# Mutating an antibody Fv against a TY-Chap protein

The target is a TY-Chap central domain-containing protein from Bacteroidales.

Target sequence: MTRHEMVVSVLQSLGFKPQIDDEGDIFIRYQMKTFYVMGSSSDDEDYLVVVFPQMYEVNEGEETKVLAVCNKITREIKLAKVYIDQTLKNVSAGCEFYYNGEESLKTCLDKAIEILGMVRLTFIKTMRSFD

Starting Fv: VH: QVQLQQSGAELVRPGTSVKMSCKAAGYDIKFYYTGWIKQRPGHGLEWIGDISAADGETNYNEKFKVKATLTADTSSVTAYMQLSSLTSEDSAIYYCTRGRDGLIDYWGQGTLVTVSA VL: DIVMTQSPSSLAMSVGQKVTLSCKSSQSVTFEKMDLDFLAWYQQKPGQSPKMLVYFASYRESGVPDRFIGSGSGTDFTLTISSVQAEDLADYFCQQSLQLPFTFGAGTKLELK

Folding the sequences together gives this model.
Amino acid sequence: MTRHEMVVSVLQSLGFKPQIDDEGDIFIRYQMKTFYVMGSSSDDEDYLVVVFPQMYEVNEGEETKVLAVCNKITREIKLAKVYIDQTLKNVSAGCEFYYNGEESLKTCLDKAIEILGMVRLTFIKTMRSFD
Amino acid sequence: QVQLQQSGAELVRPGTSVKMSCKAAGYDIKFYYTGWIKQRPGHGLEWIGDISAADGETNYNEKFKVKATLTADTSSVTAYMQLSSLTSEDSAIYYCTRGRDGLIDYWGQGTLVTVSA
Amino acid sequence: DIVMTQSPSSLAMSVGQKVTLSCKSSQSVTFEKMDLDFLAWYQQKPGQSPKMLVYFASYRESGVPDRFIGSGSGTDFTLTISSVQAEDLADYFCQQSLQLPFTFGAGTKLELK
Repeated sequence: MTRHEMVVSVLQSLGFKPQIDDEGDIFIRYQMKTFYVMGSSSDDEDYLVVVFPQMYEVNEGEETKVLAVCNKITREIKLAKVYIDQTLKNVSAGCEFYYNGEESLKTCLDKAIEILGMVRLTFIKTMRSFD
Repeated sequence: QVQLQQSGAELVRPGTSVKMSCKAAGYDIKFYYTGWIKQRPGHGLEWIGDISAADGETNYNEKFKVKATLTADTSSVTAYMQLSSLTSEDSAIYYCTRGRDGLIDYWGQGTLVTVSA
Repeated sequence: DIVMTQSPSSLAMSVGQKVTLSCKSSQSVTFEKMDLDFLAWYQQKPGQSPKMLVYFASYRESGVPDRFIGSGSGTDFTLTISSVQAEDLADYFCQQSLQLPFTFGAGTKLELK
């Protein structure tokens, strides 16, 4: 069983409906959000990241405030990385982990999806706190 | 810049169908829902439903579930709404929208549909 | 369905006056887990499509003038225009997005004297 096949199987066992996009990447729909489950480009077979891509669109003039909020949430929310992408136009979030076998993978994916399910609303609320 | 460009006005007869389009630009359509809103004088704004271009998943207002069919094509970056079995009650302006978490932050210019005998 | 009730249905004001628009929901639109109200306000100028002014009850959308102030919680919400300008002639709609189907108020028409 490949890592790709194991991820699909585990997501199904958690009650998700994983799908494969045109580029071969695994994604799920959760609470009207799209999350991707991605591996490293290296040979780290036991490494995965759950990504919430483009969760917030950066408006002109917000860049410094957005960076401060990204830093604050990354410091305060377990396992969450929150960052502006290379285009400087969008914020994404990720929860990355190493796992050991299928049972560990199930726990990690379940927790990562739960954390990411709240991260966008937390980001928006935190942005308001800087007003 | 985010843009939602809708297809032109339609003059149609009762009992027929109409299909309108909404072409997105300036953002990745996969990460947003494309919604549809009906506006008729005296009836305000009514949410018809939305669709995720990522997988074609739809949510419909039960009121419009039989009337409207939502589809999306990621290759052309276009969402579509088909209205069936048209009556005079379907004469309205129809907007497509960009949304996430129920927030509608961009609206298309609207497509006027006139159902006339 | 959550019913959204707006008042007044129409209002005529002079430039510079303070305008207060009301929106009430038939049940709470608060997302309790985050203590956020899923309530938005839209402006629709004549011949134009709606434009978002406020989301989460009080968060002003980017590019919206400071004179537009959203407030309230739970079931009772207010949009205040602190000093009305000529370009504020429009219809104003509230909308809940806590649960499907998303629903709108019937609107308030703002007219200038």

None of these antibodies has been made or assayed, so every structure and outcome is a computed prediction.

## Trial 1: L:Ser58Gly

Binder residues carry H: (heavy) or L: (light), target residues have no prefix, and numbering is sequential along each chain. In CDR-L2, L:Ser58 makes a backbone hydrogen bond to Arg128. What happens without its side chain?

Prediction: Binding is expected to stay about the same, and the starting Fv remains the working design. Glycine keeps the bond, which needs only the backbone.

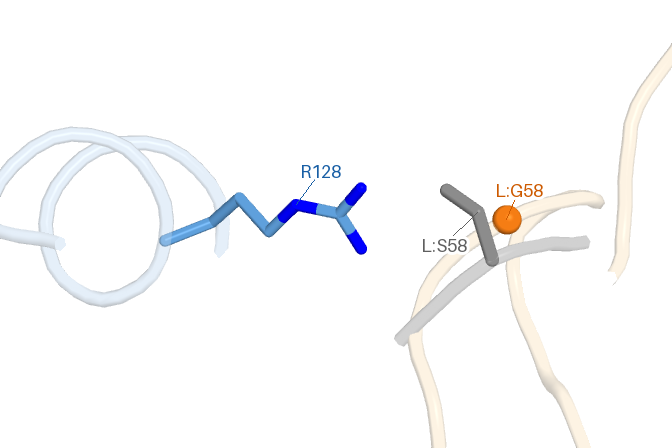
L:Ser58Gly beside Arg128, with the old side chain gray, the new residue orange and the target blue. These views use one predicted model apiece and draw its polar contacts as dashes; the description keeps to bonds found in a majority of the models.

## Trial 2: H:Arg100His and L:Leu36Asp

H:Arg100 in CDR-H3 hydrogen-bonds to the backbone of Gln54 and Met55 and rests against Met55, near the similarly charged Arg120. L:Leu36 in CDR-L1 contacts Leu121 and Lys125. How do histidine and aspartate compare?

Prediction: The pair scores far below the working design and is dropped. No reliable bound arrangement emerges. Placing a charge against oily Leu121 may be costly, as may shortening the arginine, but the effects cannot be separated.

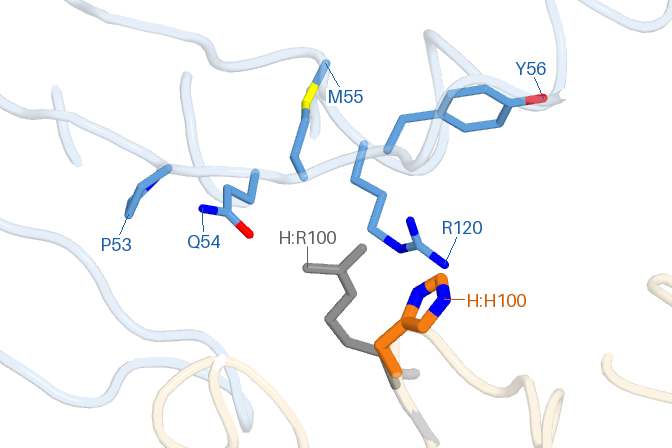
H:Arg100His overlaid on the earlier pose, near Gln54, Met55 and Arg120.

## Trial 3: H:Asp50Val and L:Tyr59Glu

H:Asp50 in CDR-H2 grazes Met32, while L:Tyr59 in CDR-L2 lies against Ile124 and Arg128. What if the first loses a charge and the second gains one?

Prediction: These mutations are predicted to destabilize the complex severely, and neither is kept. Valine meets Met32, and glutamate forms a salt bridge with Arg128 but leaves Ile124. Losing the aromatic cover on Ile124 may outweigh those gains, though either mutation could be responsible.

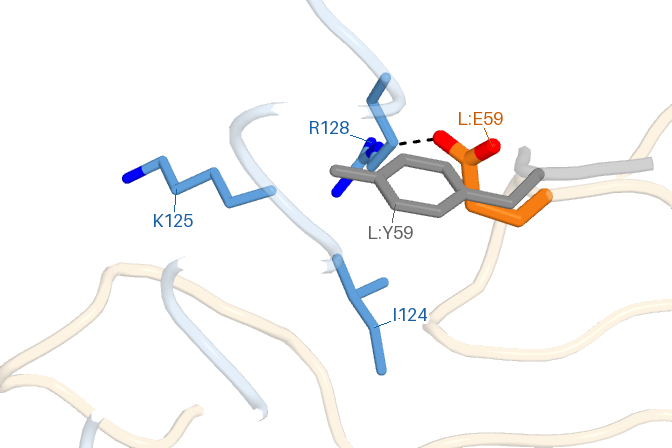
L:Tyr59Glu with Ile124, Lys125 and Arg128.

## Trial 4: L:Leu36Pro

Can proline take over from L:Leu36 against Leu121 and Lys125?

Prediction: Proline is expected to hurt badly, so leucine stays. The antibody can no longer be placed with confidence. Like aspartate, proline lacks leucine's hydrophobic reach, and it may also distort the loop.

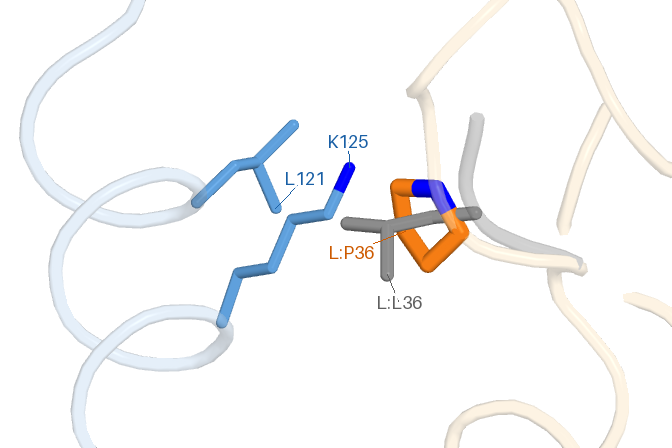
L:Leu36Pro overlaid on the earlier pose, beside Leu121 and Lys125.

## Trial 5: H:Arg100Glu

H:Arg100 holds the Gln54 and Met55 backbone while sitting close to positive Arg120. What does reversing its charge do?

Prediction: The reversal is predicted to diminish binding and is set aside. Glutamate pairs with Arg120 but gives up the backbone bonds and the Met55 contact. In this design, those are apparently worth more than the new salt bridge.

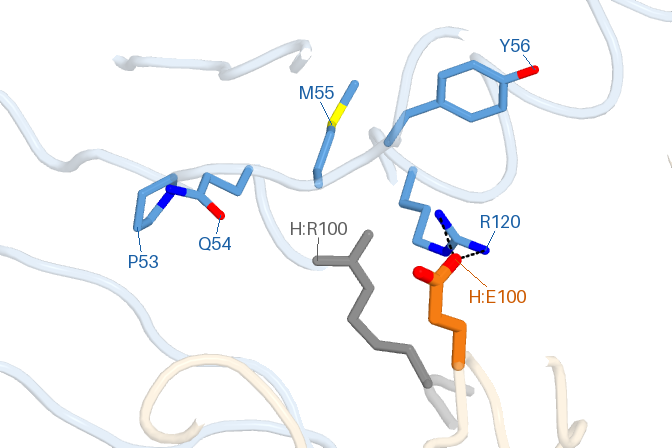
H:Arg100Glu among Gln54, Met55 and Arg120.

## Trial 6: H:Asp101Val

Next along CDR-H3, H:Asp101 forms a salt bridge with Arg120. How does a nonpolar residue fare here?

Prediction: Valine scores far below the working design, which keeps its aspartate. The modelled complex is too uncertain to show new contacts. Removing the acid plausibly leaves Arg120 facing H:Arg100 with nothing to offset their repulsion.

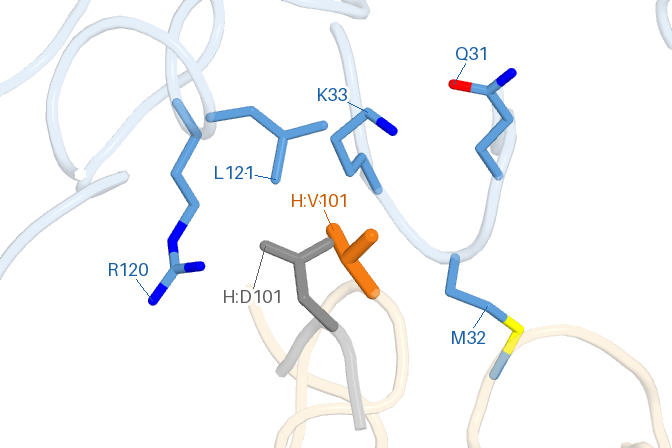
H:Asp101Val near Met32, Arg120 and Leu121.

## Trial 7: H:Arg98Ala

H:Arg98, also in CDR-H3, makes a salt bridge with the target's Glu57. What follows from trimming it to alanine?

Prediction: Trimming is predicted to destabilize the complex, so arginine remains. Alanine has no lasting contact with the target. Although H:Asp105 no longer sits near the like charge of Glu57, that relief seems too small to repay the lost bridge.

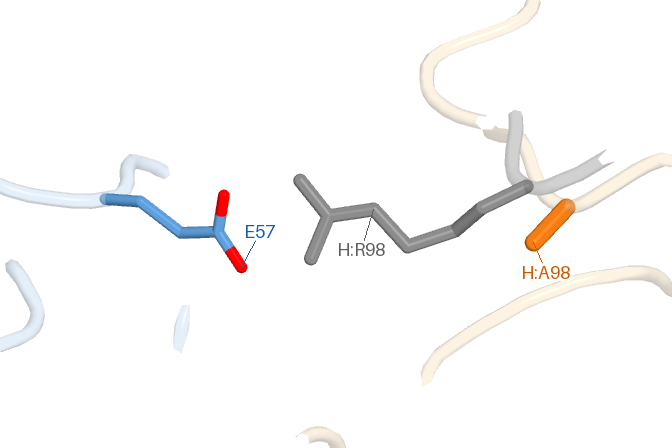
H:Arg98Ala opposite the target's Glu57.

## Trial 8: H:Tyr27Ser and L:Tyr55His

H:Tyr27 in CDR-H1 brushes the target's Glu57, and framework residue L:Tyr55 just reaches Ile124. Do smaller side chains make a difference?

Prediction: The variant scores about level with the working design and is not adopted. Serine loses touch with the target, while histidine still skims Ile124. Contacts shift elsewhere, but both tyrosines appear peripheral.

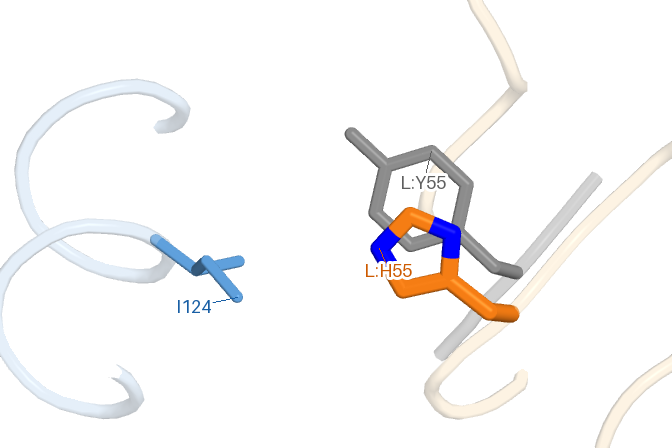
L:Tyr55His next to Ile124.

## Trial 9: L:Ser58Thr

L:Ser58 bonds to Arg128 through the backbone. What does a branched side chain change?

Prediction: Threonine is expected neither to help nor to hurt, and serine stays. The bond persists with glycine, serine and threonine, suggesting that the choice among small residues matters little.

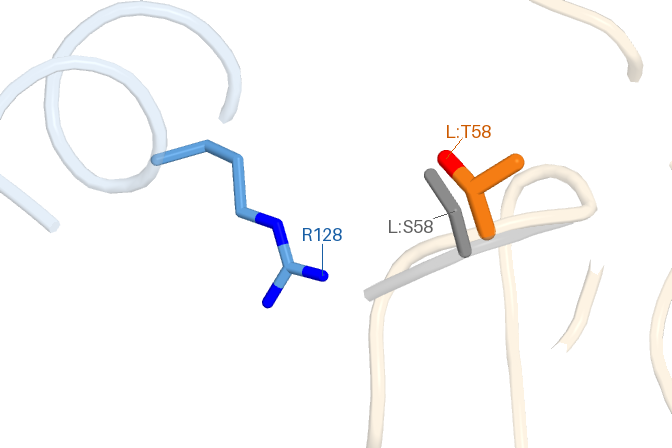
L:Ser58Thr beside Arg128.

## Trial 10: H:Tyr32Pro

H:Tyr32 in CDR-H1 has only glancing contact with the target's Glu57. How does proline do in its place?

Prediction: H:Tyr32Pro is predicted to boost binding and enters the working design. Proline itself makes no steady contact. Elsewhere, H:Asp101 settles against Arg120 and H:Glu57 against Arg29, while H:Arg100 stops leaning on Met55. Direct contacts do not explain the gain, which might come from a stiffer or reshaped loop.

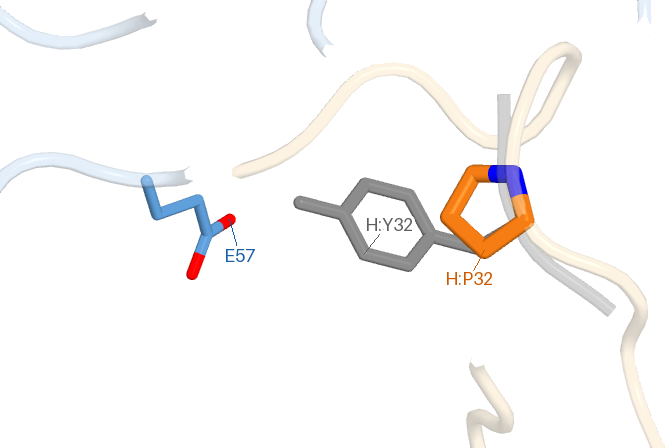
H:Tyr32Pro with the target's Glu57.

## Trial 11: H:Ala54Leu

In the working design, H:Ala54 of CDR-H2 touches Phe27. What about a larger hydrophobic side chain?

Prediction: Leucine is predicted to stabilize the complex and is carried forward. It reaches both Phe27 and Thr34, and neighbouring H:Asp55 trades packing against Arg29 for a salt bridge. The extra carbons probably cover these target strands more fully.

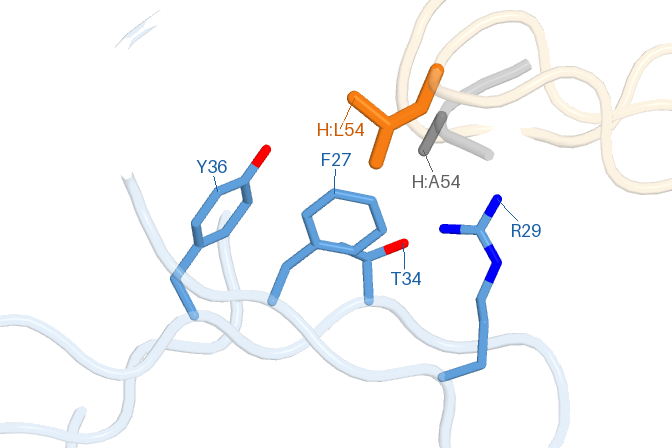
H:Ala54Leu with Phe27, Arg29, Thr34 and Tyr36.

## Trial 12: H:Ser52Asn and H:Glu57Asp

Both CDR-H2 residues engage Arg29, H:Ser52 by a hydrogen bond and H:Glu57 by packing and a salt bridge. What happens when one grows and the other shrinks?

Prediction: Together they are expected to help, and both join the working design. Asparagine keeps the hydrogen bond and adds packing against Arg29, while aspartate retains only the salt bridge. The pair may fit the arginine more snugly, but neither mutation can be credited alone.

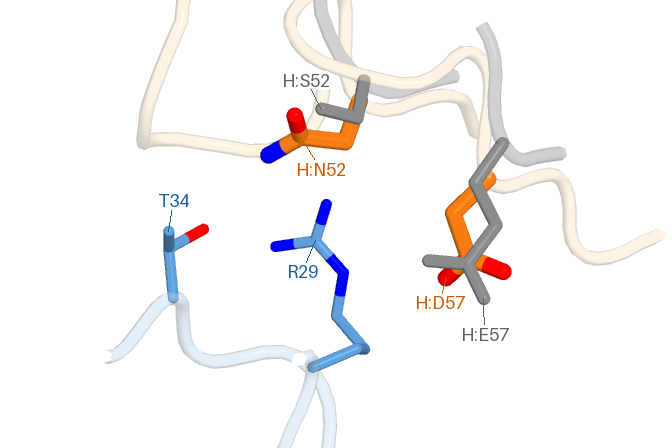
H:Ser52Asn and H:Glu57Asp near Arg29 and Thr34.

## Trial 13: L:Met34Ile

L:Met34 in CDR-L1 nestles against Met118, Leu121 and Thr122, with a backbone hydrogen bond to Lys125. How does isoleucine suit this helix?

Prediction: Computed binding hardly changes, so methionine is retained. Isoleucine preserves those contacts and also presses against Lys125. Either hydrophobic residue seems to cover the patch adequately.

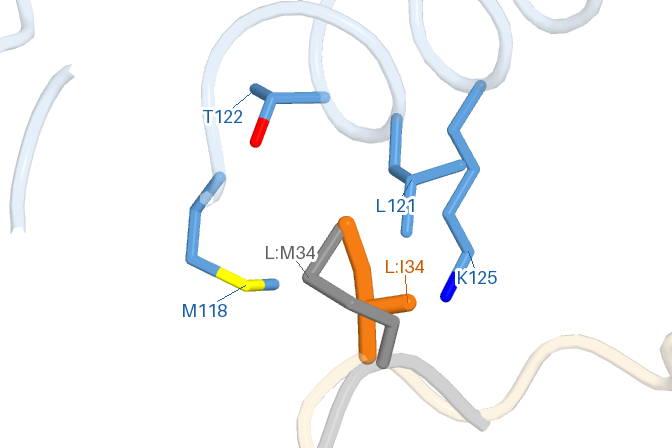
L:Met34Ile against Met118, Leu121, Thr122 and Lys125.

## Trial 14: L:Leu98Ile

L:Leu98 in CDR-L3 has no consistent target contact. Does moving its branch point matter?

Prediction: The two designs score about alike, and the working design stands. Isoleucine also stays clear of the target, which likely explains the tie.

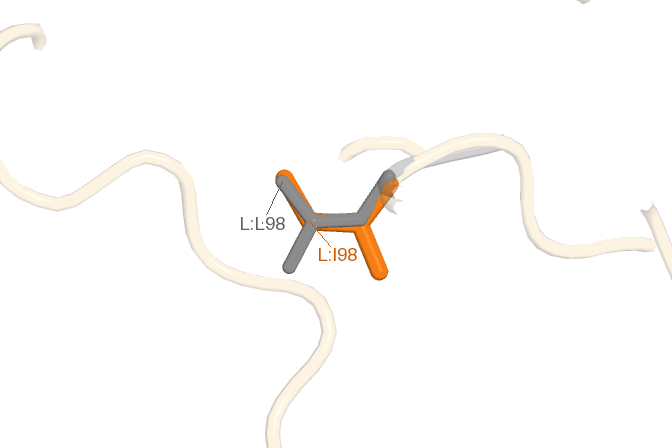
L:Leu98Ile, with no target residue close enough to draw.

## The resulting design

The best design comes from trial 12 and carries H:Tyr32Pro, H:Ser52Asn, H:Ala54Leu and H:Glu57Asp. It scores far above the starting Fv, and its interface is predicted with confidence.

Final Fv: VH: QVQLQQSGAELVRPGTSVKMSCKAAGYDIKFPYTGWIKQRPGHGLEWIGDINALDGDTNYNEKFKVKATLTADTSSVTAYMQLSSLTSEDSAIYYCTRGRDGLIDYWGQGTLVTVSA VL: DIVMTQSPSSLAMSVGQKVTLSCKSSQSVTFEKMDLDFLAWYQQKPGQSPKMLVYFASYRESGVPDRFIGSGSGTDFTLTISSVQAEDLADYFCQQSLQLPFTFGAGTKLELK

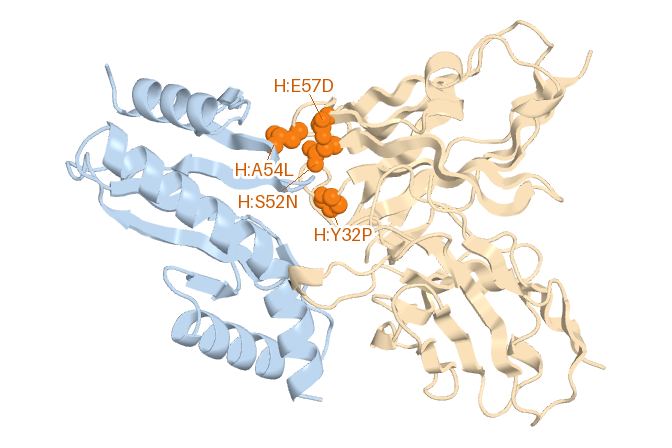
The final complex, with the target pale blue, the binder pale orange and the mutated side chains as orange spheres.

## What this target wants

On the target's strands, the predictions favor polar partners around Arg29: hydrogen bonds from H:Tyr33 and H:Asn52, and acids at H:55 and H:57. Hydrophobic side chains belong alongside, with H:Leu54 on Phe27 and H:Phe31 on Thr34, Tyr36 and the nearby Pro53 loop. Proline is favored at H:32, perhaps for loop shape.

In CDR-H3, they favor opposite charges, with H:Arg98 facing the target's Glu57 and H:Asp101 facing Arg120. Arginine is also preferred to glutamate at H:100, although its early backbone bonds are absent from the final model, leaving the reason uncertain.

Along the helix from Met118 to Arg128, they favor hydrophobic and aromatic cover from L:Phe31, L:Met34 (or isoleucine), L:Leu36, L:Phe38, L:Phe56 and L:Tyr59. Several small residues serve equally at L:58.

The predictions argue against removing the CDR-H3 salt bridges or putting proline at L:36. Acids at L:36 and L:59 are suspect too, though each appears only alongside another mutation. A new salt bridge that displaces existing contacts is no assurance of better predicted binding.